# Interface changes in an antibody Fv modelled against trigger factor

The target was the FKBP-type PPIase domain of trigger factor from Prochlorococcus marinus.

Target sequence: GDVAVVSFEGKFTDNNSPIEGGNSDSMDIELEKGQMIPGFVEGIIGMNINDEKTVECTFPKDYPQEDARNRKAKFDIKVKDLKTRELP

Starting Fv, numbered sequentially along each chain: VH: QVQLVQSGAEVKKPGASVKVSCKASGYTFISHGIHWVRQAPGQGLEWMGRIYPKKGTTKYAPRLQDRVTMTRDTSTSTVYMELSSLRSEDTAVYYCARSDLFSMDYWGQGTTVTVSS VL: DVVMTQSPLSLPVTLGQPASISCKSSQSLQFSNGMNFLNWFQQRPGQSPRRLIYWATDRASGVPDRFSGSGSGTDFTLKISRVEAEDVGVYYCMQDRQSPYTFGQGTRLEIK

Computed backbone of the complex, before any changes:
């Protein structure tokens, strides 16, 4: 399936505080899977290389990171590359 | 590029303490937590705990909480793991690993700690 | 603590053939939206662990498509569709559903 290479920075919307581990300079995201924080992958579908977008998400109530549970977040996302993942 | 560089090997006697360092580079140090995981010779991996460097807040494995202390120095982008009252079963390779939203994305090279009489 | 049980513990495989590793947890790793807090790590000889799979099925950056994860709840599987020489090492599952995070015993993959 298609893969987006993104950078992102996440903050909680209630107090604008940074989300622990919620930023990356480069991460490969498989676009056909819906297993990121709900809303994250859906928010980047259709973006082109060098597009930037702010995506709003809500962490699930049972998320392992207790401080994030049920909190709303915004992620500033930039698509750095788009590629197809294949076997060698 | 993200890199975690750990301090060198240590040899200790039972009852002593050891302090292992893990210096981070290639990212904003305070933005990600750091886990510590150890591996005894010929054995599997054991999670010891983690520290979130921004506030210095910690969570420790209950088995180790009375003996482990994790700290950080934000001015040098370094985390530390100190294990006290060492026993022979604490002989292991100790790894630091960066926390992302999911689990442990980048790992240090490991630090061998040998506890022997 | 959540107990993670891997099988087999030793896995000799012919080069180019598939390999499959099972991981079972003593408690469900699934959360409310159906995702599972199960990770797979690879440790090549003399190296630090490397993340392969997170959330049971998602491949980490740089991991080849021949690695795939499946399963839910308490039963999980890592598959390598065609084993290569570089795949030699020990594979660990890990749960991060609840503290303390716990690993399986490891599965040593060797080329026979």
């Amino acid at each position: 399936g298609d893969v987006a290479v993104v950078s992102f920075e996440g903050k909680f919307t209630d107090n604008n505080s940074p989300i622990e581990g919620g930023n990356s300079d480069s991460m490969d995201i498989e676009l056909e899977k819906g297993q990121m924080i709900p809303g994250f992958v859906e928010g980047i579908i259709g973006m082109n290389i060098n597009d930037e977008k702010t995506v709003e998400c809500t962490f699930p109530k049972d998320y392992p990171q207790e401080d994030a549970r049920n909190r709303k977040a915004k992620f500033d996302i930039k698509v750095k590359d788009l590629k197809t993942r294949e076997l060698p | 590029q993200v890199q975690l560089v750990q301090s060198g090997a240590e040899v200790k006697k039972p009852g002593a303490s050891v302090k292992v360092s893990c210096k981070a580079s290639g990212y904003t140090f305070i933005s990600h937590g750091i886990h510590w995981v150890r591996q005894a010779p010929g054995q599997g991996l054991e999670w010891m705990g983690r520290i979130y460097p921004k506030k210095g807040t910690t969570k420790y494995a209950p088995r180790l909480q009375d003996r482990v202390t994790m700290t950080r120095d934000t001015s040098t982008s370094t985390v530390y793991m100190e294990l006290s009252s060492l026993r022979s079963e604490d002989t292991a390779v100790y790894y630091c690993a960066r926390s992302d939203l999911f689990s442990m994305d980048y790992w240090g090279q490991g630090t061998t700690v040998t506890v022997s009489s | 603590d959540v107990v993670m049980t891997q099988s087999p513990l030793s896995l000799p495989v012919t080069l180019g053939q598939p390999a499959s590793i099972s991981c079972k947890s003593s408690q469900s790793l699934q959360f409310s939206n159906g995702m599972n807090f199960l990770n797979w790590f690879q440790q090549r000889p003399g190296q630090s662990p490397r993340r392969l799979i997170y959330w049971a099925t998602d491949r980490a950056s740089g991991v080849p498509d021949r690695f795939s994860g499946s399963g839910s709840g308490t039963d999980f599987t890592l598959k390598i569709s065609r084993v290569e020489a570089e795949d030699v090492g020990v594979y660990y599952c890990m749960q991060d559903r609840q503290s303390p995070y716990t690993f399986g015993q490891g599965t040593r993959l060797e080329i026979k």

All structures and binding outcomes described here were computed, not measured.

## CDR-L1 and CDR-H1 against the target's loops

Trial 1 changed F to L at light-chain position 31, where the ring had rested against target P60 and D62. With leucine installed, the Fv was predicted to be a far superior binder, and it became the working design. The leucine met target D62, Y63 and P64, although light-chain T57 lost a hydrogen bond to target Q35. A compact, branched side chain probably fitted this proline-containing loop better than a flat ring.

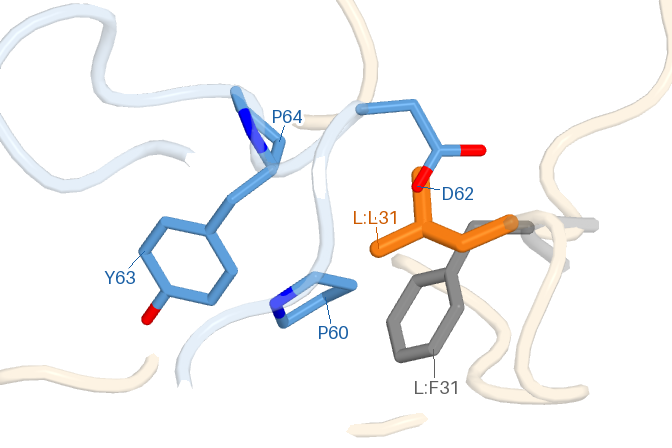
F to L at light-chain position 31, with the old side chain in gray, the new one in orange, and target P60, D62, Y63 and P64 in blue. Dashes in these pictures mark polar contacts in a single prediction; some don't hold up in repeat predictions, and the text doesn't count them.

Trial 2 changed S to L at heavy-chain position 31. The serine had hydrogen-bonded to target N23 and, backbone to backbone, to target G21. By the model's reckoning, the variant bound more strongly than the working design, and it was kept. Leucine preserved the backbone bond and lay against target P18 and N23, while heavy-chain H32 gained a hydrogen bond to that asparagine. Added nonpolar contact likely explained the gain.

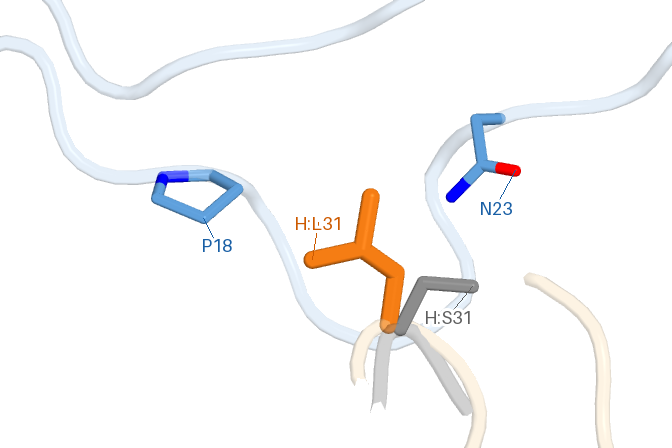
S to L at heavy-chain position 31, beside target P18 and N23.

Trial 3 changed L to H at light-chain position 31, which had touched target D62, Y63 and P64. The change was expected to leave the Fv far less able to bind, so leucine stayed. The variant could not be placed reliably on the target, leaving no contacts to interpret. A polar ring may have suited this loop poorly.

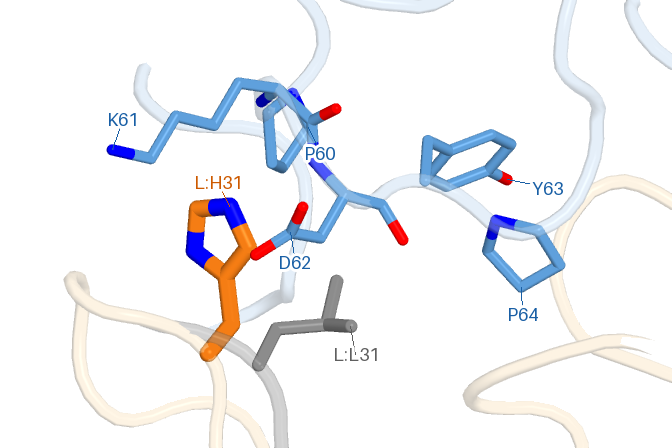
L to H at light-chain position 31, beside target residues P60 through P64.

## The CDR3 loops and their neighbors

Trial 4 changed R to S at light-chain position 97, where arginine had only grazed target D62 and P64. With serine in place, the Fv was predicted to be an equivalent binder, and the change was not adopted. Serine remained marginally in reach of target P64, suggesting that the arginine had contributed little.

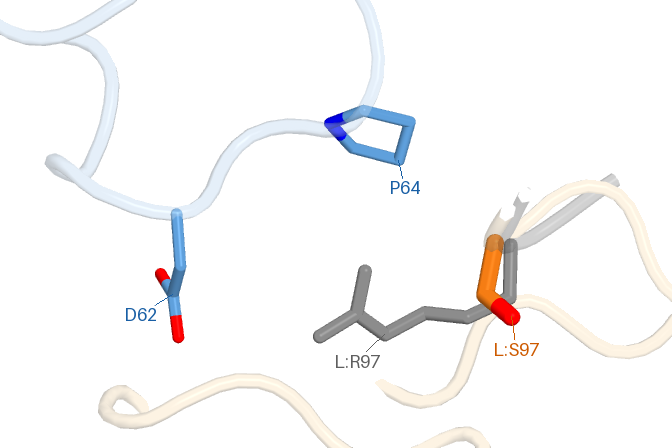
R to S at light-chain position 97, near target D62 and P64.

Trial 5 changed F to R at heavy-chain position 102, whose ring had sat against target M27 and M36. The model rated the variant a weaker binder than the working design, and it was set aside. Arginine still touched target M27 and hydrogen-bonded to the backbone of target D28, but the pose shifted and heavy-chain L31 lost its backbone bond to target G21. A charged group was probably a poor partner for the two methionines.

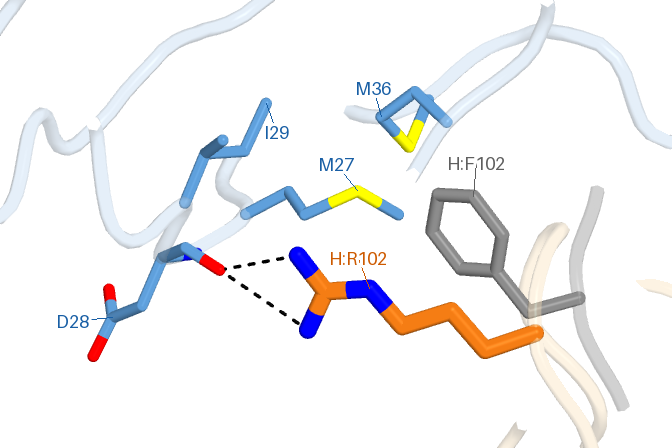
F to R at heavy-chain position 102, with target M27, D28, I29 and M36.

Trial 6 combined L to Y at heavy-chain position 31, F to V at heavy-chain position 102 and W to N at light-chain position 55. On the target, the leucine had contacted P18, G21 and N23, the phenylalanine M27 and M36, and the tryptophan Q35 and M36. Together the changes were expected to leave the Fv less able to bind, and none was kept. Tyrosine lay along target E9 and N23 through D25 without the G21 bond, and valine retained both methionines. Asparagine bonded to the backbone of target Q35 but lost M36. Reduced nonpolar coverage or the rearranged CDR-H1 contacts may have been responsible, but the effects could not be separated.

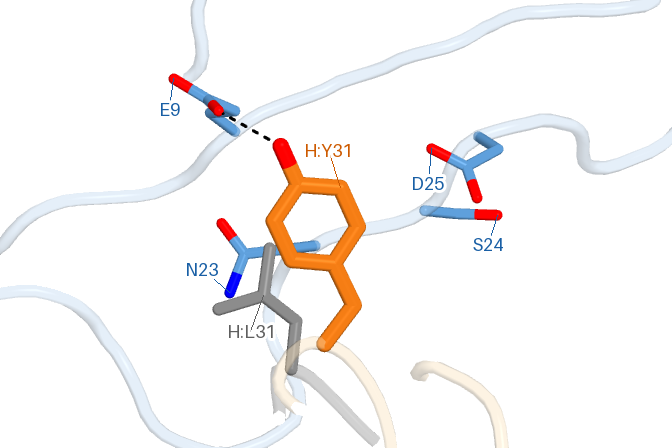
L to Y at heavy-chain position 31, with the old binder overlaid on the new pose near target E9, N23, S24 and D25.

## Around target P64, E20 and Q35

Trial 7 changed F to L at light-chain position 37, which had leaned on target Y63 and P64. With leucine installed, predicted binding was about the same, and the working design stood. Leucine touched only target P64, so the ring's contact with Y63 appeared dispensable.

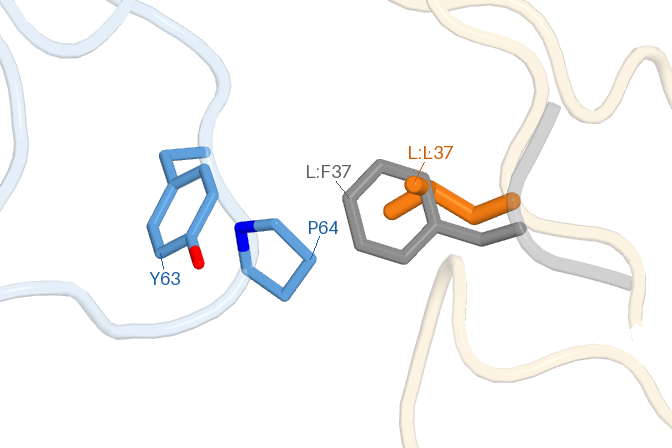
F to L at light-chain position 37, beside target Y63 and P64.

Trial 8 changed R to N at heavy-chain position 50, where arginine had formed a salt bridge with target E20. By the model's estimate, the variant bound about as well as the working design, which was retained. Asparagine made no lasting target contact, but the backbone of heavy-chain G33 gained a hydrogen bond to target E20, perhaps offsetting the loss.

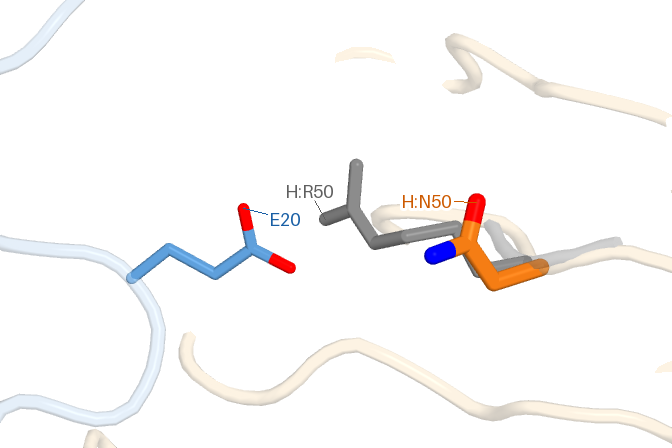
R to N at heavy-chain position 50, near target E20.

Trial 9 changed D to N at light-chain position 58, which had scarcely reached target K33 and G34. The change was predicted to leave the Fv better able to bind and was carried forward. Asparagine settled against target G34 and hydrogen-bonded to the backbone of target Q35, a residue that the backbone of light-chain N36 now also engaged. Unlike a carboxylate, the neutral amide can donate hydrogen bonds and sheds water fairly easily, which plausibly allowed the closer approach.

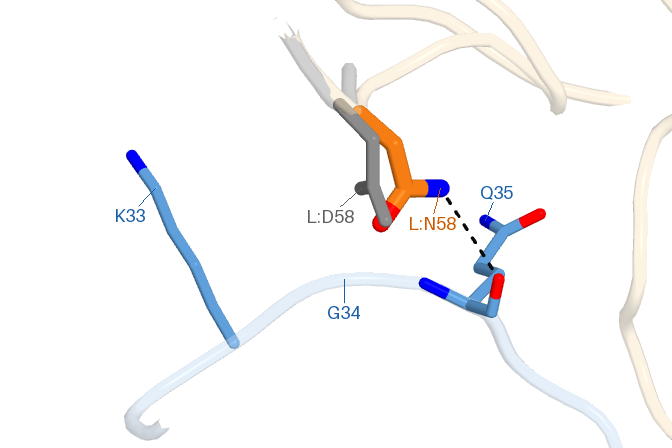
D to N at light-chain position 58, beside target K33, G34 and Q35.

Trial 10 changed R to F at light-chain position 97, still at the fringe of target D62 and P64. With phenylalanine there, the Fv was modelled as an equivalent binder, and arginine stayed. The ring merely brushed target P64, as serine had, consistent with a peripheral position.

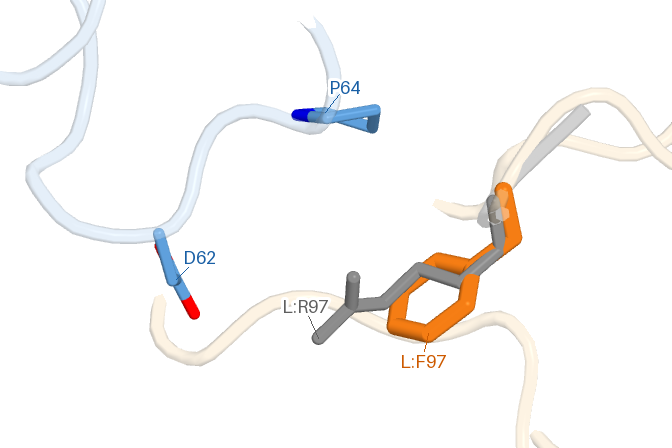
R to F at light-chain position 97, near target D62 and P64.

## The target's prolines and aromatic residues

Trial 11 changed L to I at heavy-chain position 31, which had touched target P18 and shared a backbone hydrogen bond with target G21. The model judged the variant as good a binder as the working design, and leucine was retained. Isoleucine kept both interactions and reached target N23, while heavy-chain H32 lost contacts there. Either aliphatic shape seemed adequate.

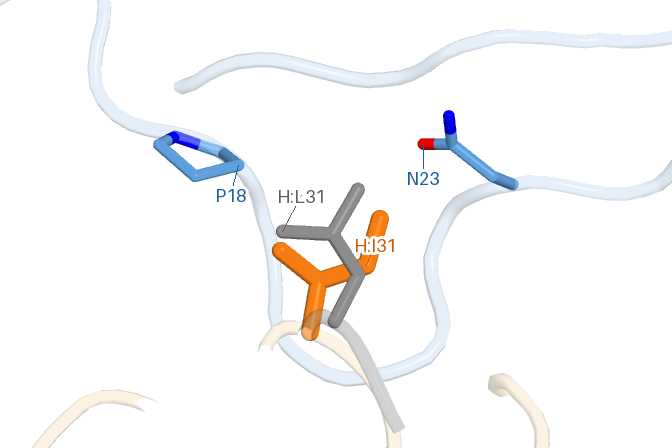
L to I at heavy-chain position 31, beside target P18 and N23.

Trial 12 changed F to E at light-chain position 37, where the ring had covered target Y63 and P64. The change was expected to leave the Fv far less able to bind and was dropped. Glutamate still touched target P64, but light-chain L31 lost target P60 and Y63, and light-chain N36 lost its backbone bond to target Q35. Because leucine had been tolerated, the likely cause was a charge against a nonpolar surface rather than removal of the ring.

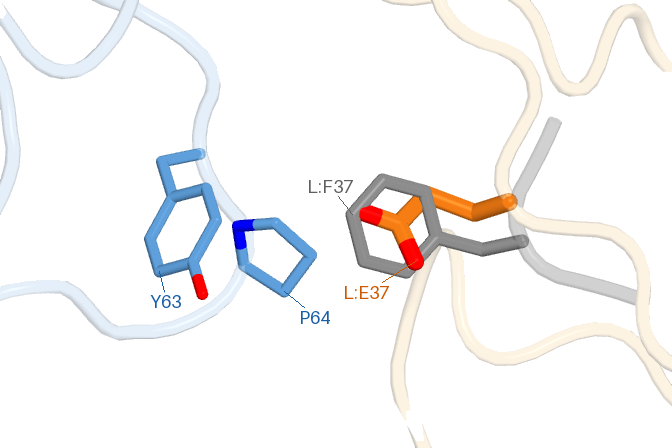
F to E at light-chain position 37, beside target Y63 and P64.

Trial 13 made three heavy-chain changes: L to R at position 31, D to S at position 100 and L to Y at position 101. On the target, the first had contacted P18 and G21, and the second had skimmed G21 and M27. The third had bonded to the target G21 backbone while nestling among G22, I37, F59 and F75. With all three installed, the Fv was predicted to be a far inferior binder, and none was kept. Arginine added a salt bridge to target E9, serine remained marginal, and tyrosine reached target F8 and I19 but lost I37. Heavy-chain R50 also lost its salt bridge to target E20. These contacts did not explain so large a decline. Burying the tyrosine hydroxyl may have been costly, but that change was not tested alone.

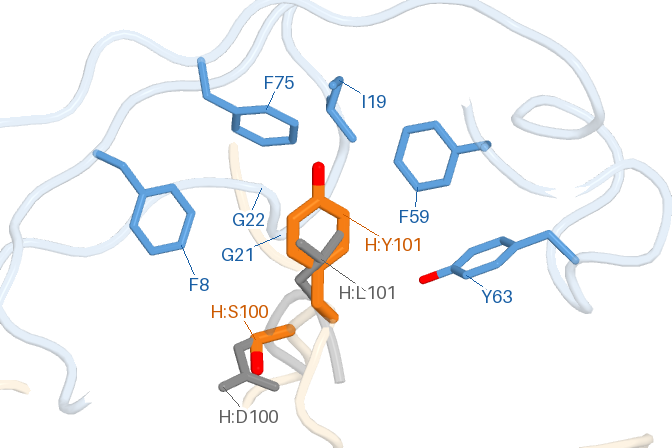
L to Y at heavy-chain position 101 and D to S at position 100, with target F8, I19, G21, G22, F59, Y63 and F75.

Trial 14 combined G to S at heavy-chain position 33, N to E at light-chain position 33 and F to L at light-chain position 37. The glycine backbone had bonded to target E20, the asparagine had touched target P60, and the phenylalanine had met target Y63 and P64. By the model's reckoning, the variant was a stronger binder, and it became the working design. Serine hydrogen-bonded to target E20, glutamate spanned target P38 and P60, and leucine held target P64. Light-chain M35 also gained contact with target Q35 and P38. The leucine alone had made little difference in an earlier design, so one or both of the other changes probably contributed.

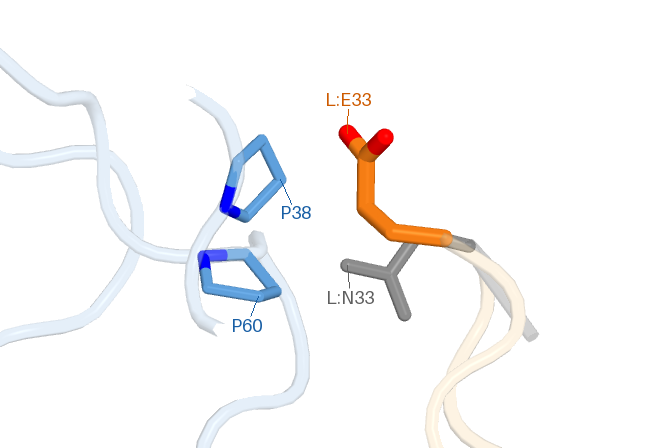
N to E at light-chain position 33, beside target P38 and P60.

Trial 15 combined Y to F at heavy-chain position 52, M to F at light-chain position 35 and S to T at light-chain position 61. On the target, the tyrosine had touched E20, the methionine had met Q35, P38 and P60, and the serine had hydrogen-bonded to both backbone and side chain of D28. The set was expected to leave the Fv less able to bind and was not adopted. Heavy-chain F52 kept its contact, light-chain F35 added target M36 and I37, and light-chain T61 lost the side-chain bond. That loss, or crowding that drew light-chain L31 off target P60, may have outweighed the added contacts, though no change was isolated.

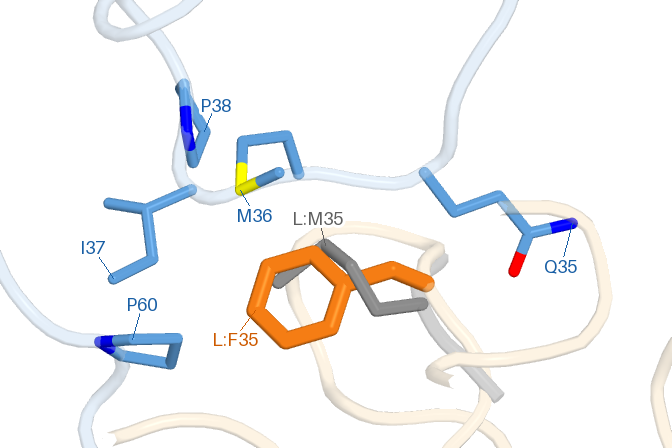
M to F at light-chain position 35, with target Q35 through P38 and P60.

## The interface as a whole

The best design overall came from trial 14 and was predicted to bind far better than the starting Fv. It carried heavy-chain L31 and S33 and light-chain L31, E33, L37 and N58.

Final sequence: VH: QVQLVQSGAEVKKPGASVKVSCKASGYTFILHSIHWVRQAPGQGLEWMGRIYPKKGTTKYAPRLQDRVTMTRDTSTSTVYMELSSLRSEDTAVYYCARSDLFSMDYWGQGTTVTVSS VL: DVVMTQSPLSLPVTLGQPASISCKSSQSLQLSEGMNLLNWFQQRPGQSPRRLIYWATNRASGVPDRFSGSGSGTDFTLKISRVEAEDVGVYYCMQDRQSPYTFGQGTRLEIK

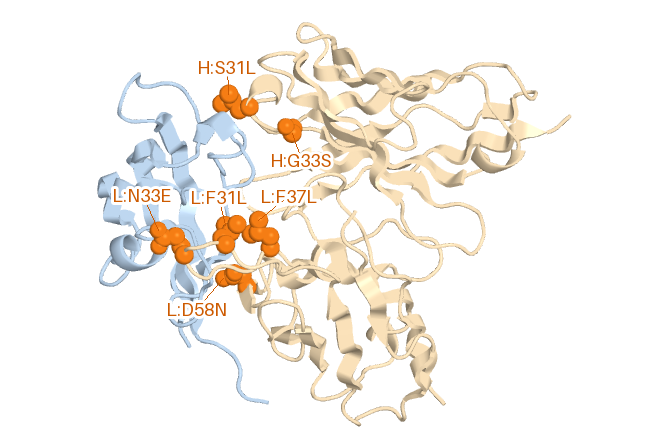
The final complex, with the target in pale blue, the binder in pale orange and side chains that differ from the start as orange spheres.

The predictions favored a nonpolar center, with heavy-chain L101 against target F59 and F75, heavy-chain F102 against target M27 and M36, and light-chain W55 against target Q35 through I37 and Y63. Of these, only heavy-chain position 102 was varied alone. Near the target's prolines, they favored leucine at light-chain position 31, leucine or phenylalanine at light-chain position 37, and leucine or isoleucine at heavy-chain position 31.

Around this center, the favored design kept backbone bonds from heavy-chain positions 31 and 101 to target G21 and a neutral amide at light-chain position 58. Small hydroxyl side chains at heavy-chain position 33 and light-chain position 61 met target E20 and D28, respectively, though neither was tested separately. Light-chain position 97 and heavy-chain position 50 tolerated the replacements tried. The predictions argued against histidine at light-chain position 31 and against charges facing nonpolar patches, namely glutamate at light-chain position 37 and arginine at heavy-chain position 102.